# Side-chain changes in a minibinder against a CdiI immunity protein

The target is a CdiI immunity protein domain-containing protein from Methylosinus, possibly a single domain of it.

Target sequence: MNIPEAFSDLAEWFMFEVEEDIPEGQDYVAYAIGHLDESQKKGAERFIDGLLRQELSDRELIDIWFRAGARMGFAKDADYRVVLIEVLHRLRGD

Starting binder sequence: MKILYVKEVSSGKYDFRYELVKYDDEFLFRLYIIPKKDPEAAIKYWFRLKNEDELEDIVSFWEERLSKIIDDPEERKIFLESFKKFVEEVKKNQ

In silico complex, binder last:
């Protein structure tokens, strides 16, 4: 699967959050999204929506997540899907 | 943010550093994979954990995926053995 630049631009912000001493209780999803311009947000939204509609396995989503450049992970395989759903909702203003 | 446990392991090709960090009501596992020949190419991963017991899920994660970032099987063996020891040490001090 080809990973569009807009999604990689988003994913790369999932790697330095703690090393930058982000305050306790801060929202790491909002932090990542906040670095994107509108074109990047729209491209990421379209890609994530497409991913979630394809009924990919948790393992396939994890592969795409790290291939896109993310360095943040989660202990449970299901949490990668949960985070992608959350990112999509925030990109849509839900 | 407070670093609770740190372990460093030297292999033939890499220096590995494992950190368990406490922040807010959560934990982070921070991983550093530092090539000895090019330390500036260090790879950093971090995992958001709900509790210390989730470190065992991270062992399973790397058992499946470490070959995607470390090609040398002997290096992978050193990583996995030492990371499992780190997890055991954390559990013993709970």
């Amino acid at each position: 699967m080809n990973i569009p630049e807009a999604f990689s631009d988003l994913a790369e912000w999932f790697m330095f959050e703690v090393e930058e001493d982000i305050p306790e209780g801060q929202d790491y999803v909002a932090y990542a999204i906040g670095h994107l311009d509108e074109s990047q947000k729209k491209g990421a939204e379209r890609f994530i929506d497409g991913l979630l509609r394809q009924e990919l396995s948790d393992r396939e989503l994890i592969d795409i997540w790290f291939r896109a450049g993310a360095r943040m992970g989660f202990a449970k395989d299901a949490d990668y899907r949960v985070v992608l759903i959350e990112v999509l909702h925030r990109l849509r203003g839900d | 943010m407070k670093i609770l446990y740190v372990k460093e392991v030297s292999s033939g090709k890499y220096d590995f550093r494992y950190e368990l960090v406490k922040y807010d009501d959560e934990f982070l596992f921070r991983l550093y994979i530092i090539p000895k020949k090019d330390p500036e190419a260090a790879i950093k991963y971090w995992f958001r954990l709900k509790n210390e017991d989730e470190l065992e899920d991270i062992v399973s994660f790397w058992e499946e995926r470490l070959s995607k970032i470390i090609d040398d099987p002997e290096e992978r063996k050193i990583f996995l053995e030492s990371f499992k020891k780190f997890v055991e040490e954390v559990k013993k001090n709970q």

All structures and binding effects here are computed, not measured, and may be mistaken.

## The binder's fourth strand and its surroundings

The first change, F47R in the binder's fourth strand, is predicted to diminish binding sharply. In the starting design, F47 rests against G73 and F74 on a strand of the target, whereas the arginine variant cannot be placed on the target with confidence. A charged group probably fits poorly where a nonpolar ring sits. The baseline, meaning the best design so far and the parent of each variant, remains the starting design.

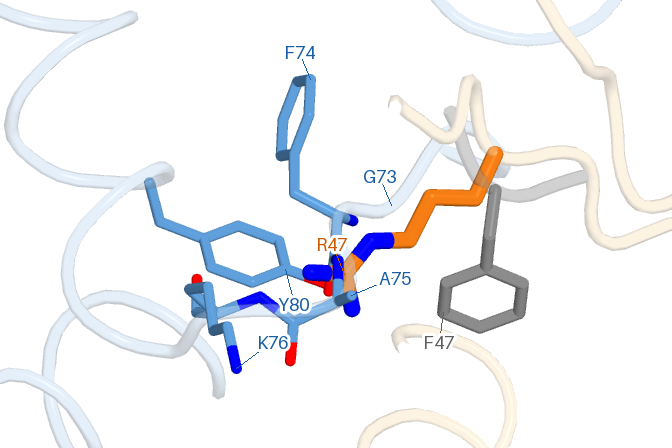
F47R laid onto the baseline's pose, with the old side chain in gray, the new one in orange and target residues, including G73, F74 and Y80, in blue. In every panel, a dashed line is a polar contact in that particular model; the description keeps to bonds found in a majority of the models.

Two positions along, L49Y makes the binder much less likely to bind, by the model. Leucine and tyrosine both only graze target A75, and the variant even adds a contact between binder M1 and target E20 and a backbone hydrogen bond between binder R48 and target A75. These contacts do not explain the loss. L49 stays.

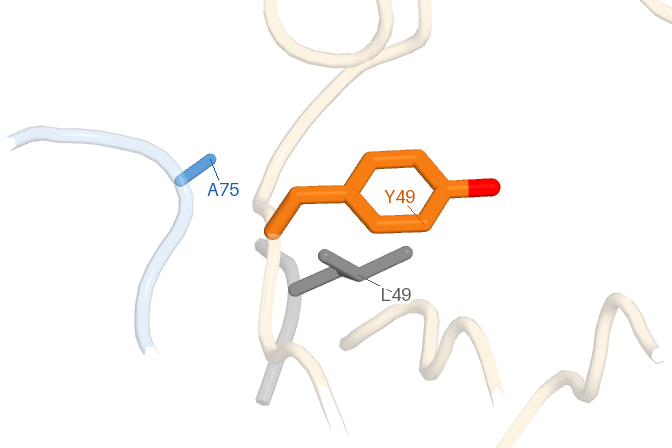
L49Y beside target A75.

Y32W, in the binder's third strand, leaves predicted binding about where it was. The tyrosine has no steady partner in this baseline, while the larger tryptophan reaches target F16. The new aromatic contact brings no clear benefit, so the change is not kept.

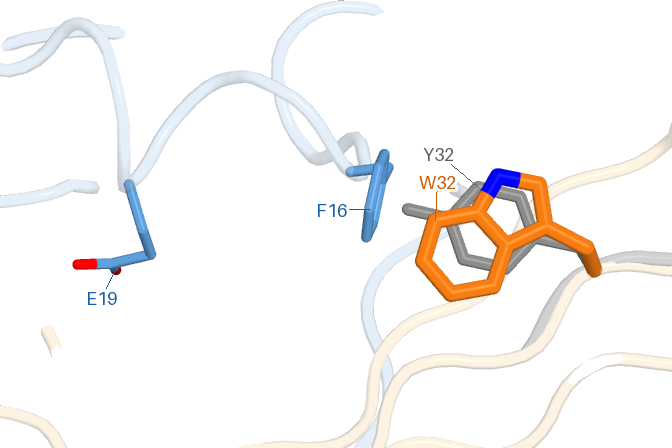
Y32W with target F16 and E19.

Back on the fourth strand, Y45S is predicted to diminish binding. The tyrosine lies against target F66 and R71, and the small serine holds neither. Elsewhere, binder R48 gains a backbone hydrogen bond to target A75, and binder R65 loses its salt bridge to target D63. The likeliest cost is the missing ring, whose broad face suits both a phenylalanine and an arginine. Y45 is retained.

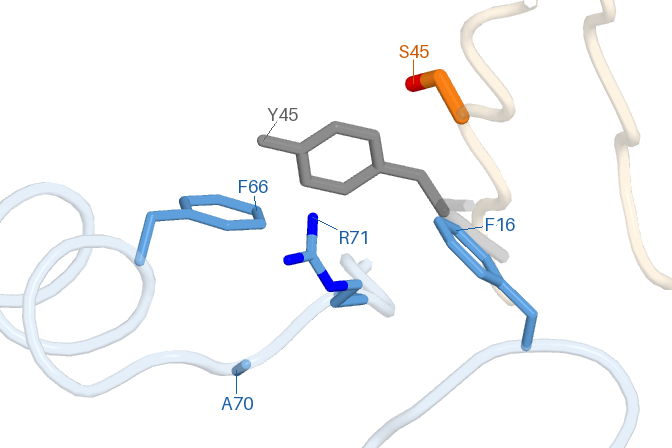
Y45S with target F16, F66, A70 and R71.

## The binder's first helix

With D57E, the binder is less likely to bind, by the model. Aspartate and glutamate both touch target A75 and K76 and form a salt bridge with K76, so the contacts offer no explanation. Even a change that preserves charge and partners can carry a cost, and this one is dropped.

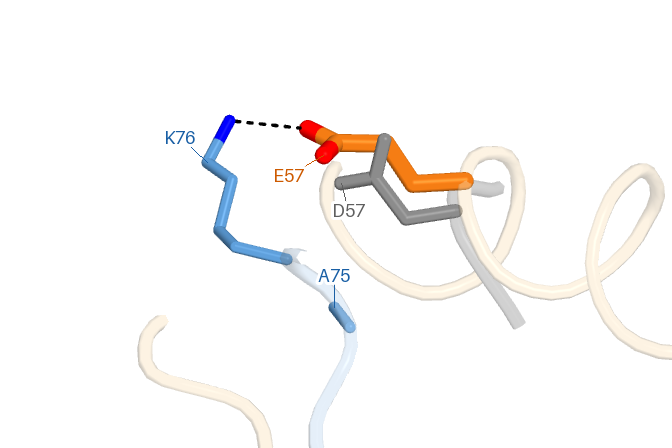
D57E next to target A75 and K76.

At the same position, D57P has little predicted effect on binding. Proline keeps the contact with target A75 but gives up K76, salt bridge included. Since glutamate keeps that bridge and fares worse, while proline loses it without clear harm, the bridge does not seem to decide the outcome. The baseline keeps D57.

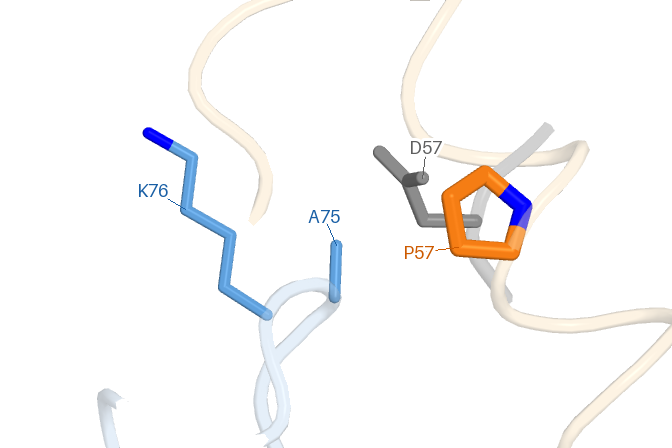
D57P next to target A75 and K76.

One helical turn on, F61I is about as likely to bind as the baseline, by the model. The ring's contact with target F66 gives way to glancing contacts with target R59, I62, F74, A75, D77 and Y80. Meanwhile binder F47 picks up target F66, and binder S60 forms a hydrogen bond to target R59. These neighbours may compensate for the lost ring, but the change is not adopted.

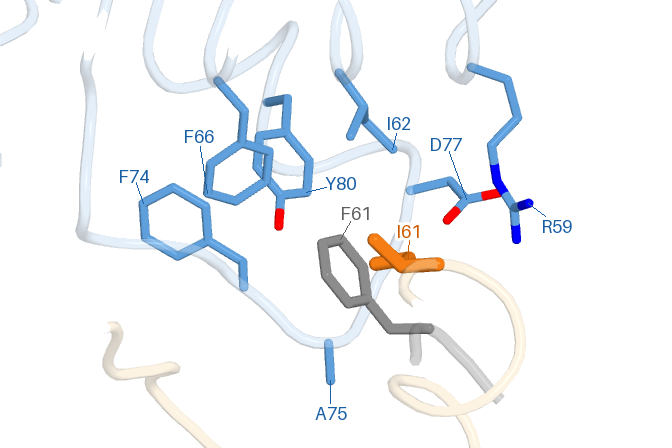
F61I among target residues including R59, I62, F66 and F74.

Farther along the helix, I69V is predicted to boost binding. Neither isoleucine nor the smaller valine has a steady contact with the target. The differences appear elsewhere: binder R48 gains a backbone hydrogen bond with target A75, and binder E64 settles against target R59. Trimming the side chain may let the helix and strand sit a little differently, though the same hydrogen bond appears with L49Y and Y45S and so is no guarantee of a gain. I69V joins the baseline.

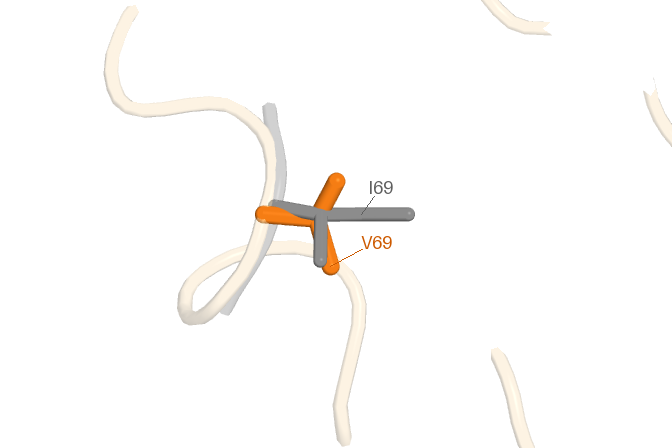
I69V, with no target residue close enough to be drawn.

## The target's acidic patch and the binder's outlying positions

W46E, in the fourth strand, is predicted to boost binding greatly. The tryptophan leans on target M15 and E17. Glutamate instead lies against target F16 and accepts a hydrogen bond from the backbone of E17, while the position keeps its backbone hydrogen bonds to target R71 and G73. The binder's third strand also gains contacts: L28 meets target E19, and R30 touches target E17 and forms a salt bridge with E20.

Charge alone would argue against this change, because the new carboxylate sits near target E19. A plausible reading is that removing the bulky indole and adding a hydrogen bond lets this acidic stretch fit more closely against the binder's sheet, outweighing the repulsion. The baseline now carries W46E/I69V.

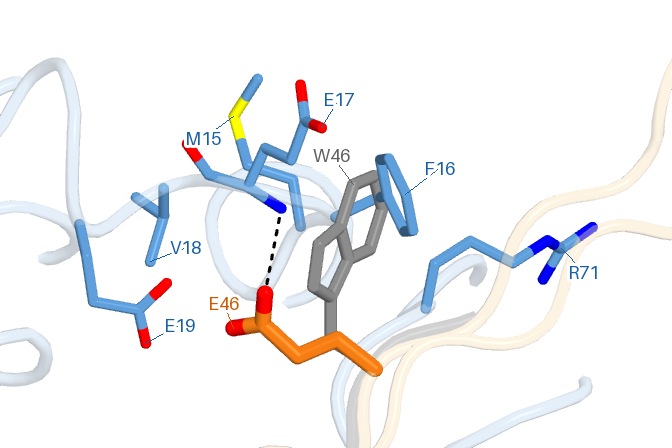
W46E with target residues M15 through E19 and R71.

E52P, near the start of the binder's first helix, makes no real difference to predicted binding. Neither residue has a steady target contact, and proline is often tolerated in a helix's first turn, where its missing amide hydrogen matters little. E52 stays.

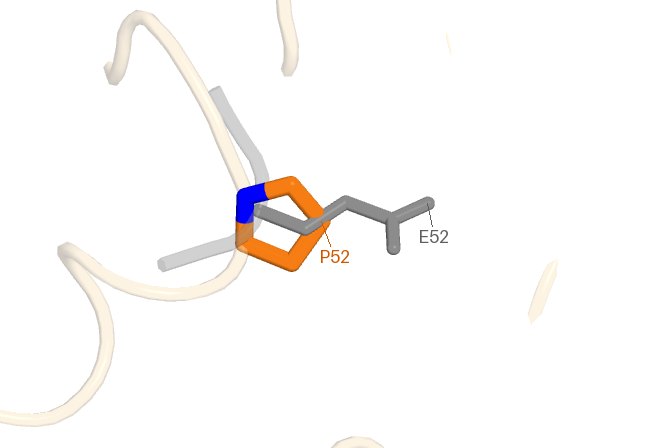
E52P, with no target residue near enough to show.

On the third strand, R30T leaves the binder far less likely to bind, by the model. In this baseline the arginine lies along target F16 and E17 and forms salt bridges with E17, E19 and E20. The short, neutral threonine keeps none of these contacts.

The surroundings shift too. Binder L28 trades target E19 for F16, and binder Y32 loses the contact it now has with F16. Binder E46 gains a hydrogen bond to the target's F16 backbone and is no longer close to E19. The arginine probably matters because it brings positive charge into a cluster of carboxylates, and it is retained.

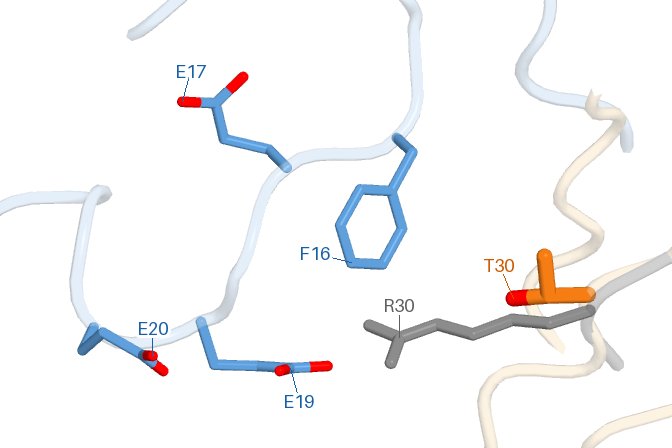
R30T facing target F16, E17, E19 and E20.

Predicted binding holds steady with G12K, in a binder loop. Neither glycine nor lysine makes a lasting contact with the target, which suggests that positive charge does little without a partner in reach. The change is set aside.

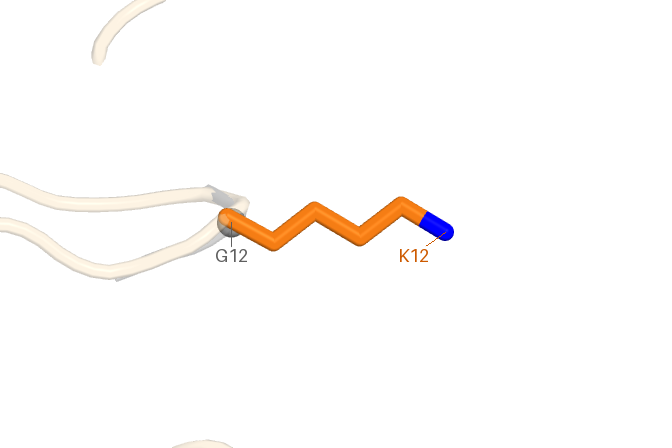
G12K, with no target residue within drawing range.

The charge reversal K2E, in the binder's first strand, is roughly neutral in the model. Neither side chain engages the target, and although neighbouring M1 loses its contact with target E20, that contact appears dispensable. The baseline keeps K2.

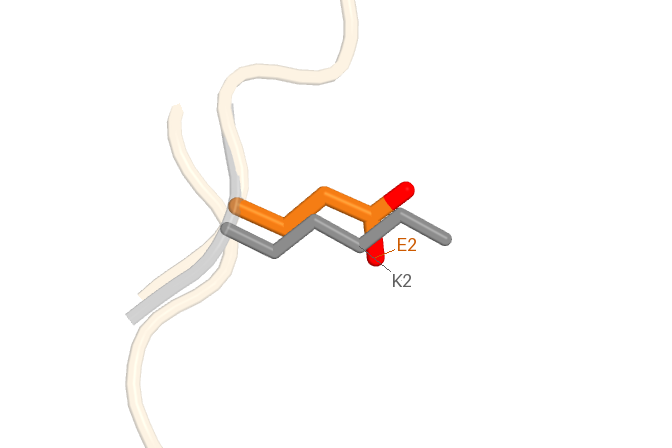
K2E, with no target residue close enough to appear.

## The sheet face and the helix beside it

Another reversal, R48E in the fourth strand, is predicted to diminish binding severely. The arginine forms a salt bridge with target E19, rests against target Y28, M72 and F74, and pairs through its backbone with G73 and A75. With glutamate, the model finds no reliable arrangement of the complex. A shorter side chain that repels E19 would plausibly sacrifice both packing and attraction, and R48 stays.

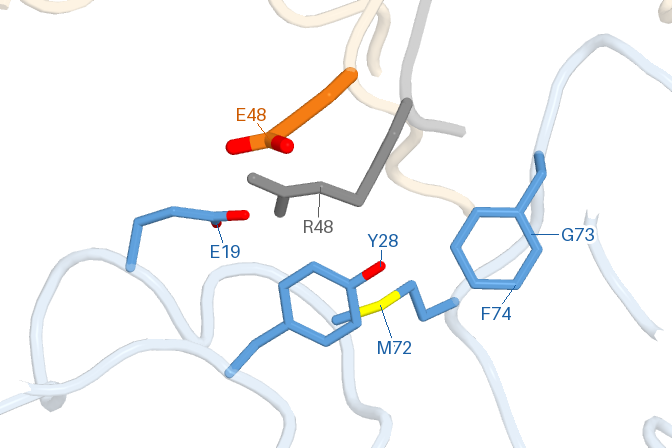
R48E laid onto the baseline's pose, with target E19, Y28, M72, G73 and F74.

Next door, F47A makes binding much less likely, by the model. The phenylalanine in this baseline contacts target F66, G73 and F74, whereas alanine only brushes the last two. The losses spread: binder Y45 lets go of target R71, and binder E64 and R65 lose, respectively, their packing and their hydrogen bond with target R59. The ring seems to seat both the strand and the helix, and it is kept.

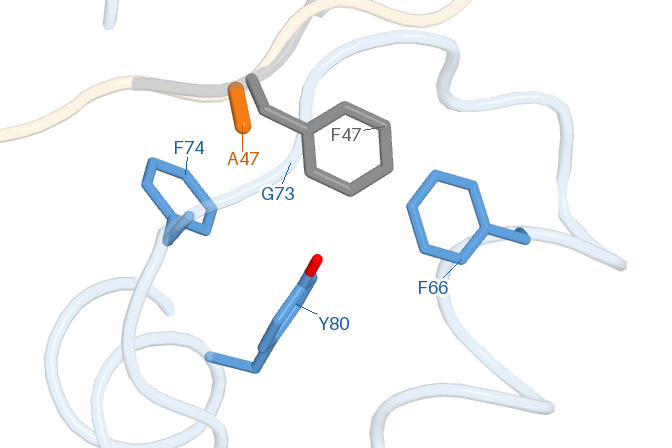
F47A with target F66, G73, F74 and Y80.

L28E, on the third strand, is predicted to diminish binding. Leucine lies against target E19, and glutamate replaces that contact with a like charge close by. Binder E46 is no longer near E19 and gains a contact with target M72, while binder M1 loses target E20. Repulsion is the likely cost, and unlike E46, this glutamate gains no hydrogen bond to the target in return. L28 remains.

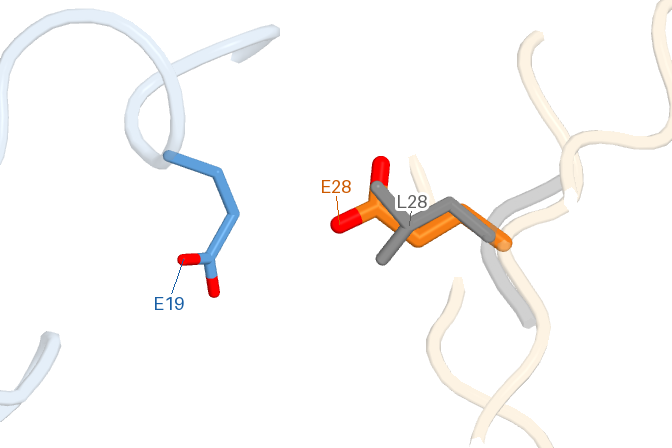
L28E beside target E19.

With R48N, the binder is far less likely to bind, by the model. As with glutamate, no trustworthy placement on the target emerges. Asparagine is neutral, so repulsion cannot account for both results. The position more probably needs arginine's reach across target Y28, M72 and F74, its positive charge next to E19, or both. The variant is discarded.

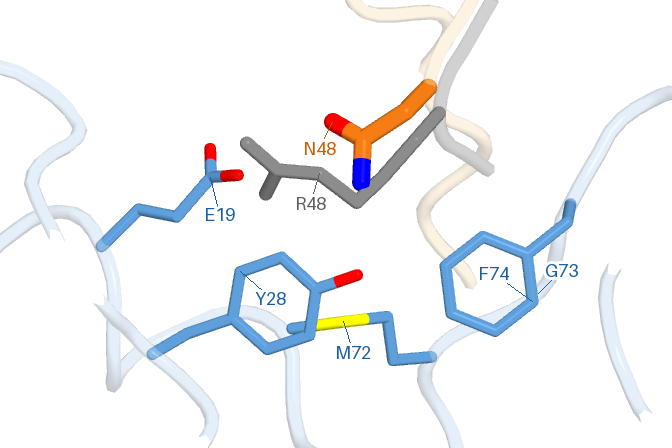
R48N with target E19, Y28, M72, G73 and F74.

F47Y is predicted to diminish binding, though less severely than F47A. Tyrosine still lies against target G73 and F74 but loses F66, as does binder F61. Binder R48 loses its backbone hydrogen bond to target A75, and binder R65 shifts its packing from target I62 to R59. Together with the arginine and alanine variants, this points to a site that prefers a large, wholly nonpolar side chain and is disturbed even by a hydroxyl. F47 stays.

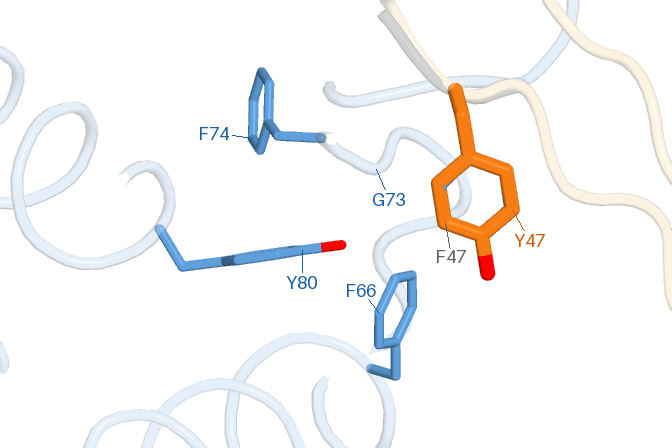
F47Y with target F66, G73, F74 and Y80.

In the binder's first helix, K68D leaves predicted binding essentially unchanged. The lysine forms a salt bridge with target D63, and aspartate has no steady target contact. The bridge may be worth little because water competes well for charges at the edge of an interface. The change is not carried forward.

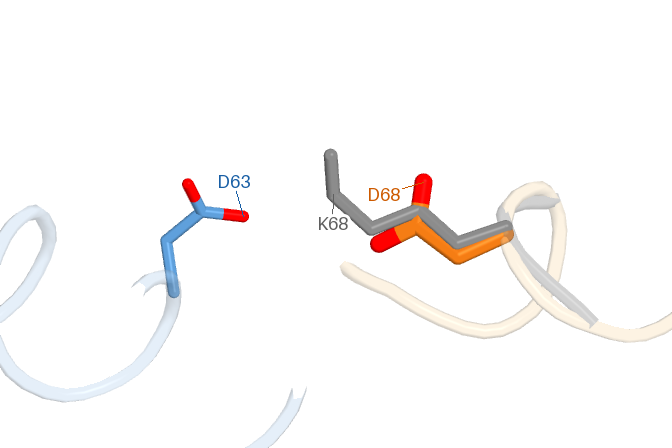
K68D near target D63.

## The whole interface

The best design overall is W46E/I69V, which is much more likely to bind than the starting design, by the model, and has a confidently predicted interface.

Final binder sequence: MKILYVKEVSSGKYDFRYELVKYDDEFLFRLYIIPKKDPEAAIKYEFRLKNEDELEDIVSFWEERLSKVIDDPEERKIFLESFKKFVEEVKKNQ

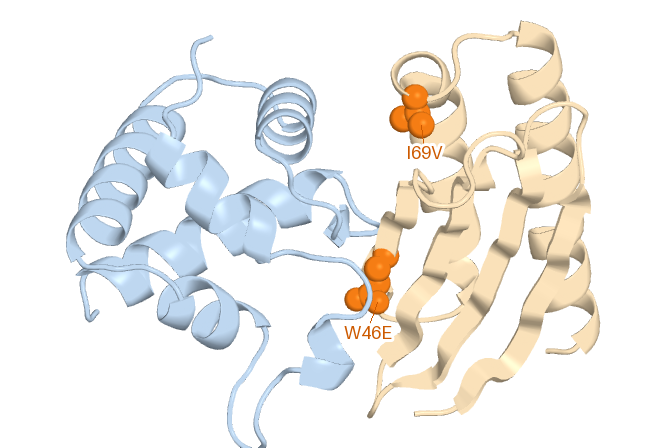
The final complex, with the target in pale blue, the binder in pale orange and the changed side chains, E46 and V69, as orange spheres.

The predictions favor a binder whose fourth strand pairs with the target backbone at R71, G73 and A75. Along that strand they favor a broad ring at binder position 45, phenylalanine at 47 against target F66 and F74, and arginine at 48 to span target Y28, M72 and F74 and pair with E19. At binder position 46, glutamate hydrogen bonded to the target's loop backbone is strongly preferred to tryptophan. On the third strand, the target's E17, E19 and E20 are well met by binder R30, with uncharged L28 beside it.

In the helix, the model prefers valine to isoleucine at 69, apparently for indirect reasons, and tolerates losing the salt bridge at either 57 or 68. The changes it disfavors are shrinking 45 or 47, making 47 more polar, replacing the arginine at 30 or 48 with a shorter side chain lacking positive charge, and placing an acid at 28. It also disfavors L49Y and D57E, whose costs are not apparent from their contacts.